The site on this type II toxin-antitoxin system RelE family toxin, from Sphingobacteriaceae, posed a problem of mixed chemistry: a nanobody had to meet nonpolar side chains, an exposed strand backbone and charges of both signs. Every structure here was modelled, and every gain, loss or lack of change was a computed estimate, not a measurement.

Target sequence: MNFEIEISEAFRKAAKSLAKKHPSFKKDLTEFLEILAEKPTSGTPLGGGLYKVRMSISSKGKGKSGGARVIICVIFKHGKILLADIYDKSDFDTVDEKRIIKNLRSEGFDI

Starting nanobody: DVQLVESGGGLVQPGGSLRLSCAASESIYGINFLAWYRQGPGEQRELVAVIILGIFIRYADSVKGRFTISRDNAKNMVYLLMSNLRPEDTAVYYCNRLRSSPWGQGTQVTVSS

Backbone model:
Amino acid sequence: MNFEIEISEAFRKAAKSLAKKHPSFKKDLTEFLEILAEKPTSGTPLGGGLYKVRMSISSKGKGKSGGARVIICVIFKHGKILLADIYDKSDFDTVDEKRIIKNLRSEGFDI
Amino acid sequence: DVQLVESGGGLVQPGGSLRLSCAASESIYGINFLAWYRQGPGEQRELVAVIILGIFIRYADSVKGRFTISRDNAKNMVYLLMSNLRPEDTAVYYCNRLRSSPWGQGTQVTVSS
């Protein structure tokens, strides 16, 4: 089953920033999204339908655990996945799922 | 679901140009992945060009500098402008949303002298 992927504006802005910092980002994101569209549920559940999924940033070198994190809100009823946020793991240790949900609602998502 | 229909293929001489078109059955404004793939004789389907999340464009190394992907949201069209065509560009070309089944029939491009 192939899921349709949507993004929030927060994700869009963060992705643009990461692409400027990391030369491999566009390629890594393409490969990540190809996998995600086929098999979306490989992340750590955060509650509220959110999952934290790892994505590698190849230009940071092999073996680094400091790749990006992608927060998704999986919507199986409509065959859609919402990418709610993305960040470099080296910048953040924890995820504030309540703030993410609040942001999504302010962007007009019915969550 | 959005249906995508490919057209614009044909027979062309080496060094020539073609513009492939992909007509969408509904608005593509919010669609975050629009791509061209191709499959040559006896080969596996490969990604040629992609518009990622509406913000990034990426090309296969074999077509960089020769092919241009674009979209026209008002017309619900995705295009692949191919220039300086080579015999190895001979393939069936497909427009798709990131490996989404089912695939269209594609459009044949044949580059031959």
């Amino acid at each position: 089953m192939n899921f349709e992927i949507e993004i929030s504006e927060a994700f869009r802005k963060a992705a643009k920033s990461l692409a400027k910092k990391h030369p491999s980002f566009k390629k890594d994101l393409t490969e990540f999204l190809e996998i995600l569209a086929e098999k979306p549920t490989s992340g750590t559940p955060l509650g509220g339908g959110l999952y934290k999924v790892r994505m590698s940033i190849s230009s940071k070198g092999k073996g680094k655990s400091g790749g990006a994190r992608v927060i998704i809100c999986v919507i199986f009823k409509h065959g859609k996945i919402l990418l709610a946020d993305i960040y470099d793991k080296s910048d953040f240790d924890t995820v504030d799922e309540k703030r993410i949900i609040k942001n999504l609602r302010s962007e007009g998502f019915d969550i | 679901d959005v249906q995508l229909v490919e057209s614009g293929g044909g027979l062309v001489q080496p060094g020539g140009s073609l513009r492939l078109s992909c007509a969408a059955s509904e608005s593509i404004y919010g669609i975050n992945f629009l791509a061209w793939y191709r499959q040559g004789p006896g080969e596996q389907r490969e990604l040629v060009a992609v518009i990622i999340l509406g913000i990034f464009i990426r090309y296969a190394d074999s077509v960089k500098g020769r092919f241009t992907i674009s979209r026209d949201n008002a017309k619900n069209m995705v295009y692949l402008l191919m220039s300086n065509l080579r015999p190895e560009d001979t393939a069936v070309y497909y427009c798709n949303r990131l490996r989404s089944s089912p695939w269209g029939q594609g459009t044949q491009v044949t580059v031959s002298s």

Numbering ran sequentially along each chain, without an antibody scheme. Each trial made substitutions in the parent, the best nanobody up to that point.

Trial 1 changed Phe56 to Leu in CDR2 and Ser100 to Leu in CDR3. Phe56 had rested against target Ala15, Lys16, Ala19, Lys26 and Leu29, while Ser100 grazed target Asn2. The predicted effect was neutral, and the parent stayed. Leu56 kept only Ala19 and Lys26, and Leu100 reached target Glu4. New contacts elsewhere may have offset the smaller footprint.

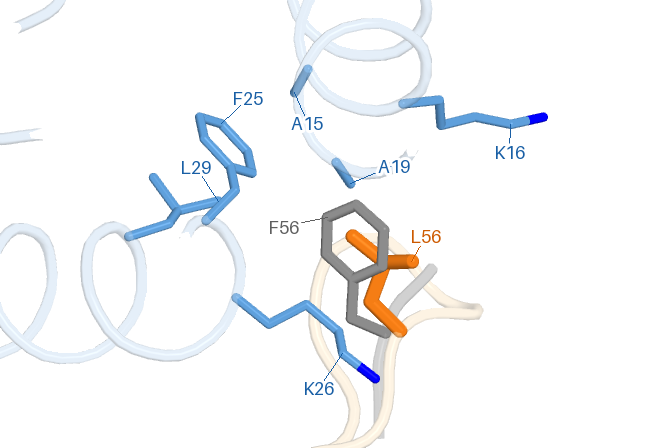
Phe56 to Leu near target Ala19 and Lys26, with the old side chain gray, the new one orange and target residues blue. In every panel, a dashed line is a polar contact in that particular model; only those that persist from model to model count as bonds in the text.

Trial 2 paired Phe56 to Leu with Phe33 to Arg in CDR1, where the ring had touched target Ile5 and Leu33. The variant was predicted to bind far worse, and had no reliable pose. Since Leu56 had been tolerated before, the likelier cause was a charge placed against nonpolar side chains.

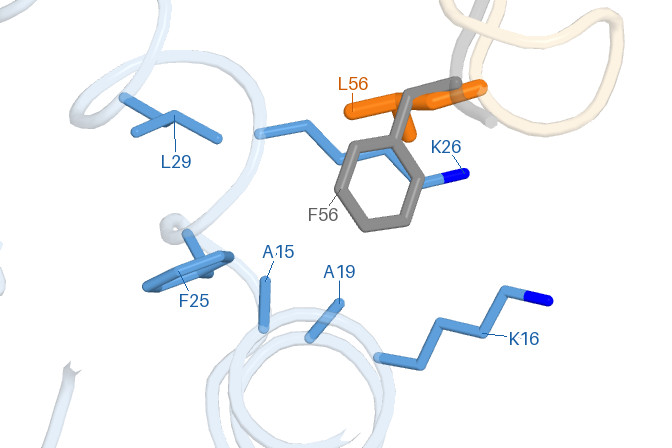
Phe56 to Leu, laid onto the earlier design's pose, near target Ala19, Lys26 and Leu29.

Trial 3 changed Leu98 to Arg and Ser100 to Arg in CDR3. Leu98 had lain against target Leu33 and Glu34, and Ser100 near Asn2. Predicted binding was about unchanged, so neither was kept. Arg98 touched Asn2 and Arg100 formed a salt bridge with target Glu38, perhaps only compensating for the lost leucine contacts.

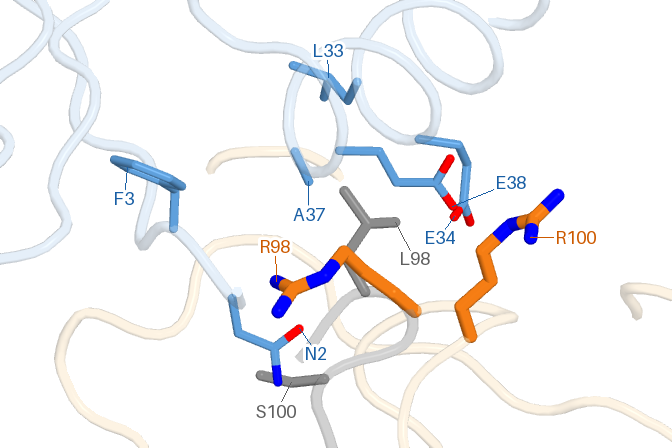
Leu98 to Arg and Ser100 to Arg near target Asn2, Glu34 and Glu38.

Trial 4 combined Ile52 to Arg with Phe56 to Lys in CDR2. Ile52 had brushed target Lys26, Leu29, Thr30 and Leu33, next to the patch under Phe56. The predicted effect was strongly negative, with no dependable placement. Either new cation could have been unwelcome among the target's lysines and leucines.

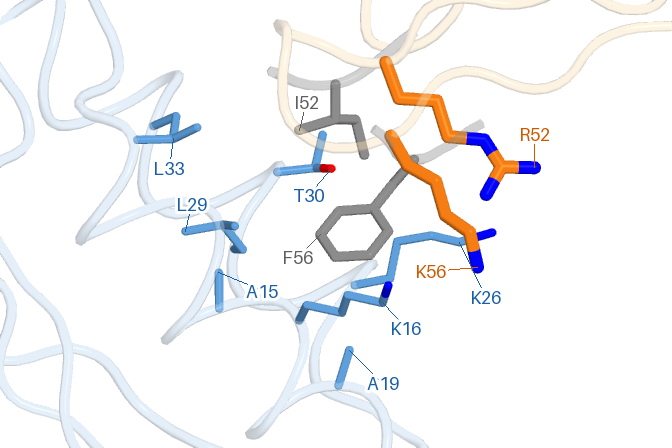
Ile52 to Arg and Phe56 to Lys near target Lys16, Lys26 and Leu29.

Trial 5 changed Ile52 to Gln alone, at the same lightly touched helix face. This was predicted to bind worse, and the model could not settle on a complex. Even an uncharged polar group seemed poorly suited beside target Leu29 and Leu33.

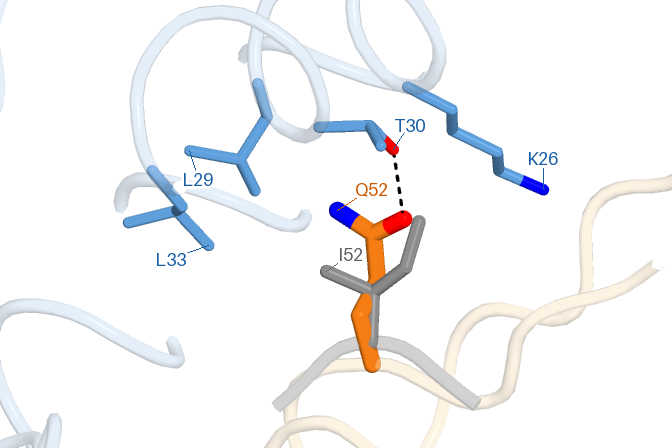
Ile52 to Gln near target Leu29, Thr30 and Leu33.

Trial 6 changed Tyr29 to Asp in CDR1, a position without steady target contact. The predicted effect was negligible, and the parent remained. Asp29 also stayed clear of the target, which probably explained the indifference.

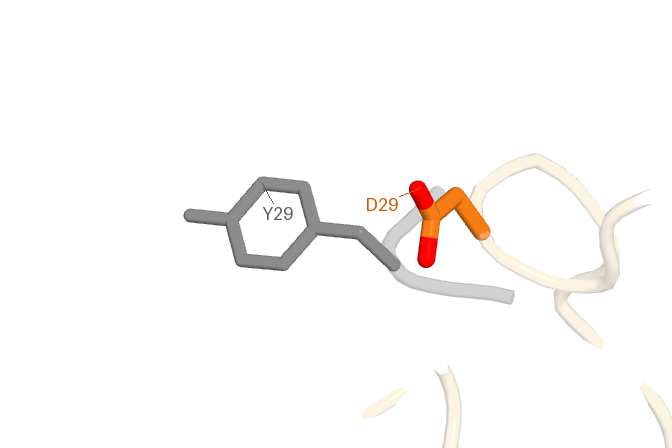
Tyr29 to Asp, with no target residue close enough to draw.

Trial 7 made Phe33 to Leu and Ser100 to Ala, replacing the ring on target Ile5 and Leu33 and the hydroxyl near Asn2. The pair was predicted to bind about as well and was not retained. Leu33 of the nanobody kept Ile5, while Ala100 skimmed target Asn2, Phe3 and Ala37. A smaller hydrophobe apparently sufficed at 33.

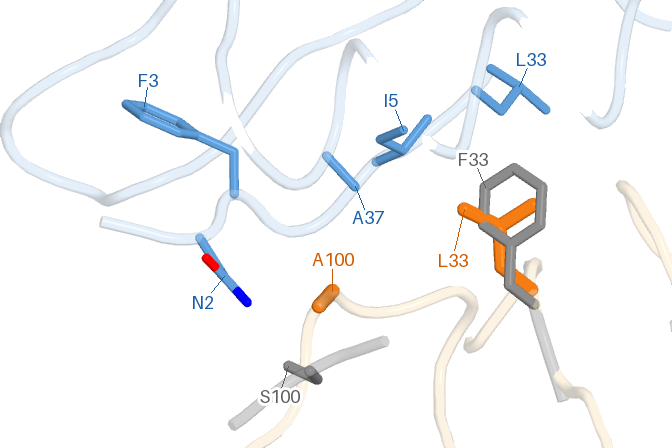
Phe33 to Leu and Ser100 to Ala near target Asn2, Ile5 and Leu33.

Trial 8 changed Arg99 to Glu, at a CDR3 salt bridge with target Glu34. Predicted binding fell sharply, and the pose became uncertain. The reversal presumably turned attraction into repulsion near target Glu34 and Glu38.

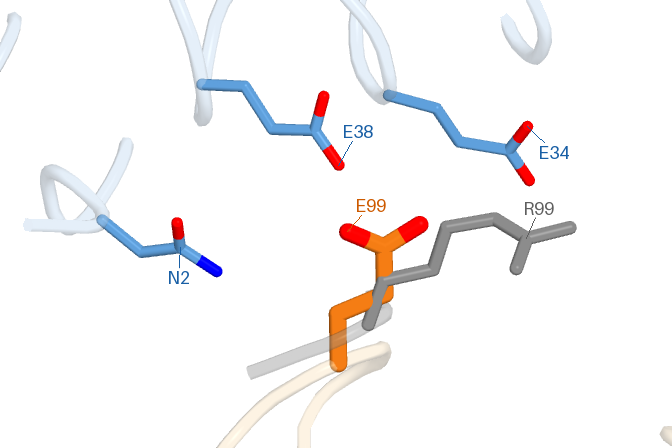
Arg99 to Glu near target Glu34 and Glu38.

Trial 9 made Leu98 to Arg alone, removing the leucine from target Leu33 and Glu34. The predicted effect was positive, and this became the parent. Arg98 hydrogen-bonded to target Asn2 and the Phe3 backbone while lying against Glu34 and Ala37. Its long chain and polar tip seemed to suit this acidic corner. Those hydrogen bonds had been absent in trial 3, where Arg100 accompanied it.

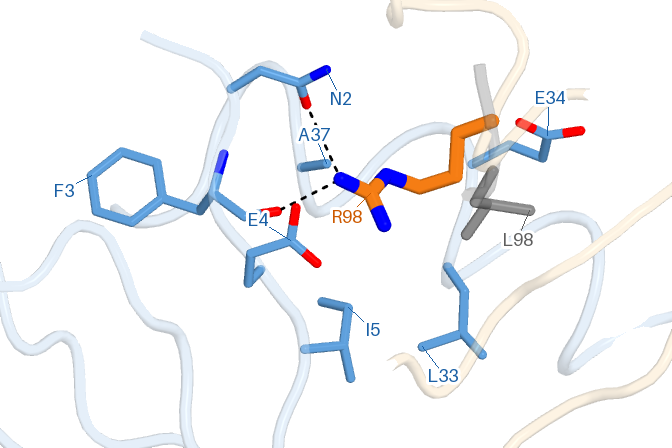
Leu98 to Arg near target Asn2, Phe3, Glu34 and Ala37.

Trial 10 changed Phe56 to Asp. The ring's patch, from target Ala15 to Leu29, now included Phe25. The variant was predicted to bind far worse and could not be placed with confidence. Despite the nearby lysines, a short carboxylate probably could not replace nonpolar cover.

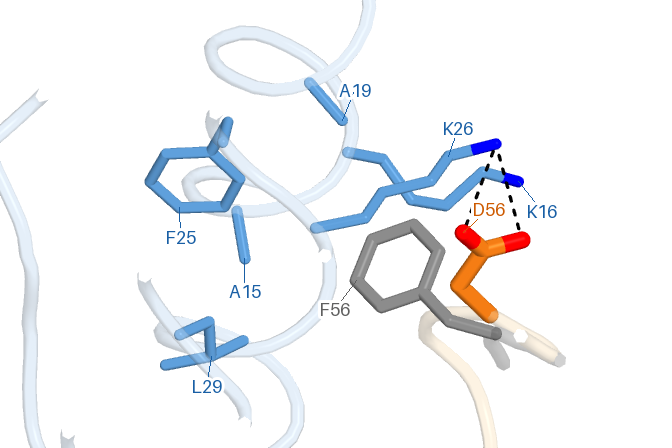
Phe56 to Asp near target Ala19, Phe25 and Leu29.

Trial 11 combined Ile55 to Leu with Arg58 to Gly in CDR2. Ile55 had touched target Arg12 and Lys16, and Arg58 had lain along Lys26 and Lys27 and hydrogen-bonded to Thr30. The predicted effect was strongly negative, leaving no trustworthy pose. Glycine may have cost contacts and backbone rigidity, though neither substitution was isolated.

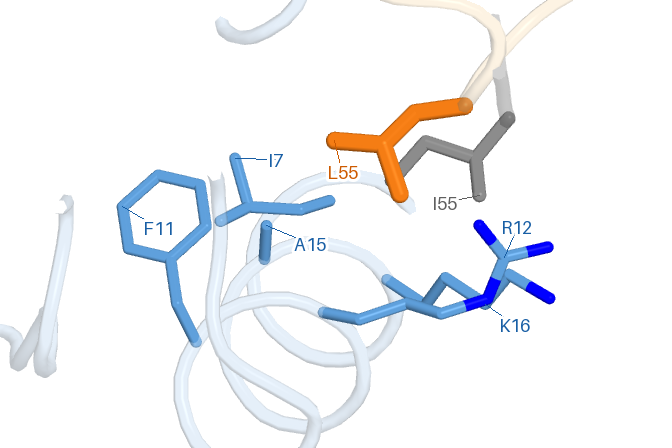
Ile55 to Leu near target Arg12 and Lys16.

Trial 12 changed Arg98 to Asp, replacing the hydrogen-bond donor to target Asn2 and Phe3. Much worse binding was predicted, without a settled complex. Aspartate lacked the reach and donor groups, and was probably repelled by target Glu4 and Glu34.

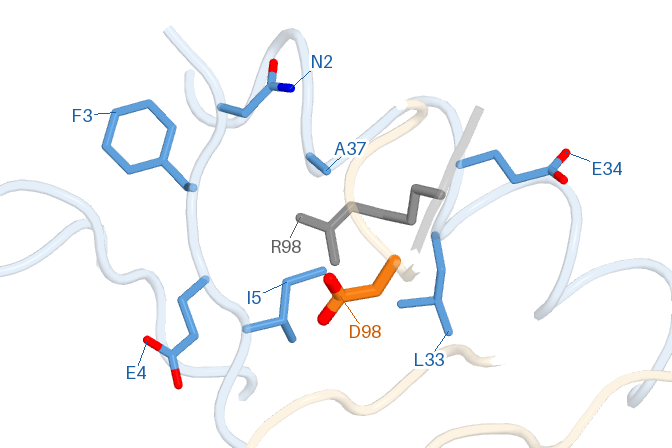
Arg98 to Asp near target Asn2, Phe3, Glu4 and Glu34.

Trial 13 made Ile52 to Leu and Arg58 to His. Ile52 had touched target Leu29, and Arg58 had met Lys26, Lys27 and Thr30. The pair was predicted to bind better and entered the parent. Leu52 reached both Leu29 and Thr30, and His58 kept Lys27. Nanobody Tyr37 and Val50 gained target Glu34 and Thr30, respectively, while some other contacts lapsed. A better fit at 52 or less positive charge beside the lysines could have been responsible.

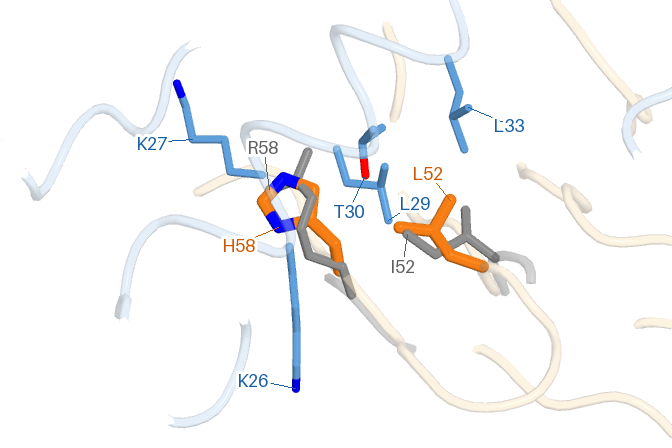
Ile52 to Leu and Arg58 to His near target Lys27, Leu29 and Thr30.

Trial 14 combined Ile55 to Glu with Phe56 to Leu. Ile55 had touched target Lys16, and Phe56 had covered Ala15, Ala19, Phe25, Lys26 and Leu29. The predicted effect was positive, and both were carried forward. Glu55 formed a salt bridge with Lys16, Leu56 held Ala19 and Lys26, and the nanobody's Ile57 backbone hydrogen-bonded to Lys26. Arg99 lost its salt bridge to target Glu34. The new charge pair plausibly helped, although Glu55 was never tried alone.

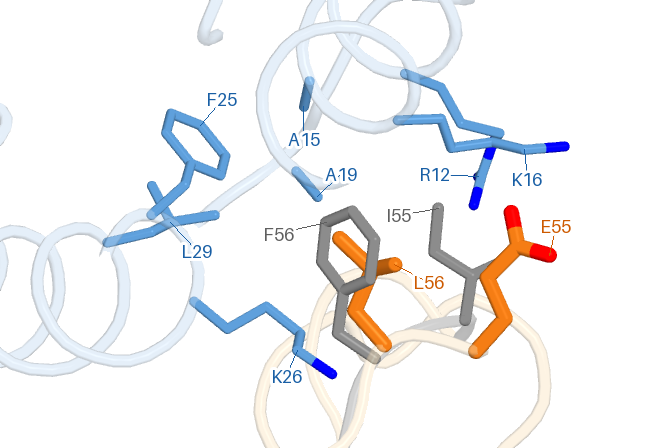
Ile55 to Glu and Phe56 to Leu near target Lys16, Ala19 and Lys26.

Trial 15 made Phe33 to Ala and Leu53 to Ile. Phe33 now lay on target Thr30, Leu33 and Glu34. Leu53, in CDR2, sat among target Ile7, Phe11 and Leu29, with a backbone hydrogen bond to Arg12. The variant was predicted to bind far worse, and its placement was unresolved. A cavity at 33 or altered branching at 53 could each have loosened the nonpolar core.

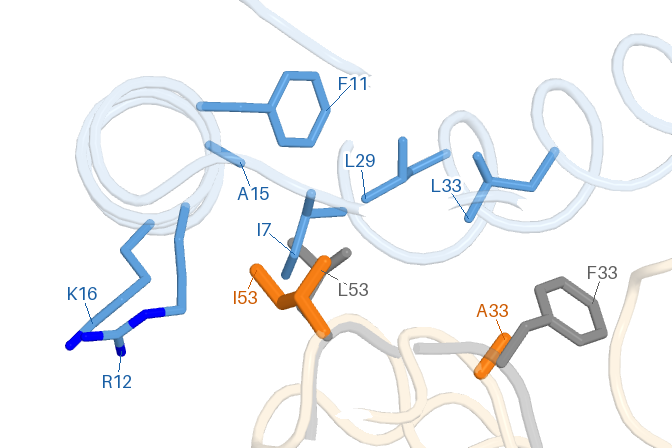
Phe33 to Ala and Leu53 to Ile near target Ile7, Phe11, Leu29 and Leu33.

Trial 16 paired Leu53 to Lys, in that same cluster, with Pro102 to Phe in CDR3, where proline had grazed target Asn2. The predicted effect was again strongly negative, with no credible pose. Burying a charge seemed the likelier cause, but losing proline might also have disturbed the loop.

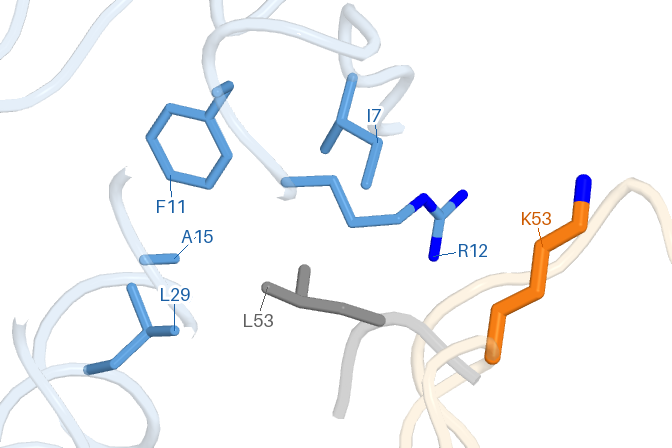
Leu53 to Lys, laid onto the earlier design's pose, near target Ile7, Phe11 and Leu29.

Trial 17 changed Leu52 to Phe, where leucine had met target Lys26 and Thr30. Predicted binding was far worse. The ring kept both and added Leu29, but nanobody Leu53 lost target Leu29 and Leu56 lost Ala19. The extra bulk probably displaced its neighbors.

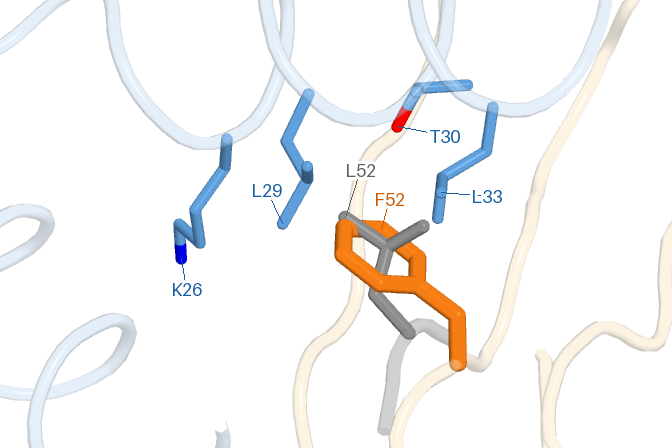
Leu52 to Phe near target Lys26, Leu29 and Thr30.

Trial 18 made Arg98 to Met and Arg99 to Gln. Arg98 had bonded to target Asn2, Phe3 and, by now, Glu4, and the Arg99 backbone to Glu34. The predicted effect was neutral, so the parent stood. Met98 lay on target Thr30, Leu33 and Glu34, Gln99 hydrogen-bonded to Glu34, and nanobody Phe33 shifted toward Ile5 and Ile7. Uncharged contacts apparently could stand in for the arginines.

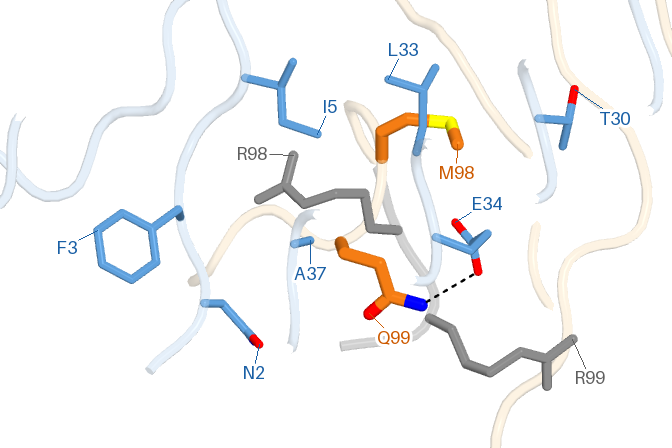
Arg98 to Met and Arg99 to Gln near target Asn2, Leu33 and Glu34.

Trial 19 changed Phe33 to Trp over target Thr30, Leu33 and Glu34. The variant was predicted to bind far worse. Trp33 kept those partners and CDR3 gained contacts, but nanobody Asn32 lost its hydrogen bond to the target's Ile5 backbone, Tyr37 its bond to Glu34, and Leu52 its contact with Lys26. The larger ring may have wedged the surfaces apart.

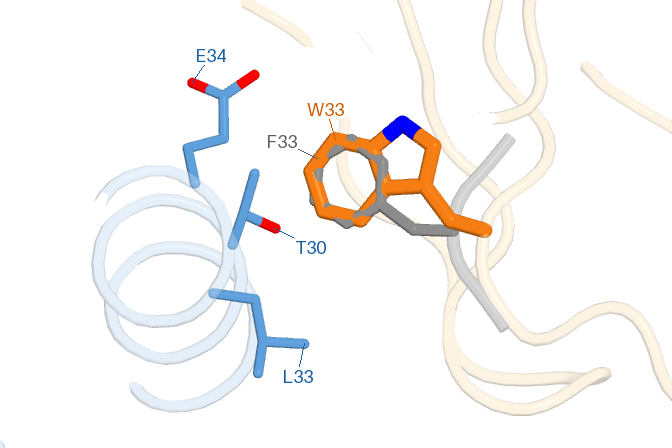
Phe33 to Trp near target Thr30, Leu33 and Glu34.

The best design came from trial 14 and carried Ile52 to Leu, Ile55 to Glu, Phe56 to Leu, Arg58 to His and Leu98 to Arg. It was predicted to bind far better than the starting nanobody, with a confidently modelled interface.

Final nanobody: DVQLVESGGGLVQPGGSLRLSCAASESIYGINFLAWYRQGPGEQRELVAVILLGELIHYADSVKGRFTISRDNAKNMVYLLMSNLRPEDTAVYYCNRRRSSPWGQGTQVTVSS

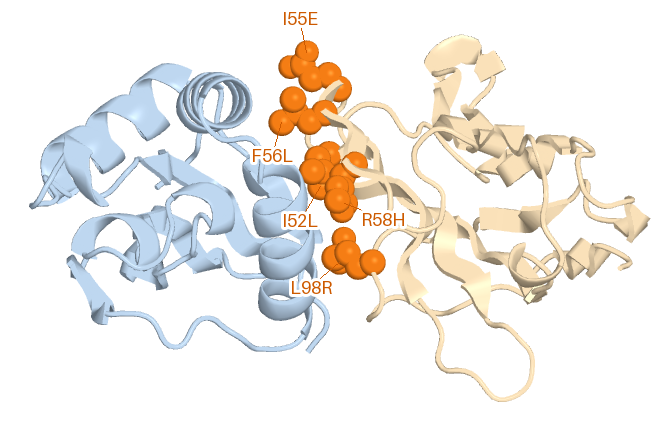
The final complex, target pale blue and nanobody pale orange, with side chains that differ from the start as orange spheres.

The predictions favored a nonpolar center of moderate bulk: nanobody Phe33 on target Leu33, Leu52 against Lys26 and Thr30, Leu53 among Ile7, Phe11 and Leu29, and Leu or Phe at 56 over Ala19. On the target's basic flank, they favored Glu55 facing Lys16 and His58 along Lys26 and Lys27, each introduced with another substitution. On its acidic flank, the nanobody's Arg97 and Arg98 paired with Glu4, Arg98 also bonded to Asn2 and Phe3, and Asn32 held the Ile5 backbone. Uncharged Met98 with Gln99 was about as acceptable. The predictions argued against acids at 56, 98 or 99, polar groups at 52, larger rings at 33 or 52 and, less certainly, positive charge in the nonpolar center.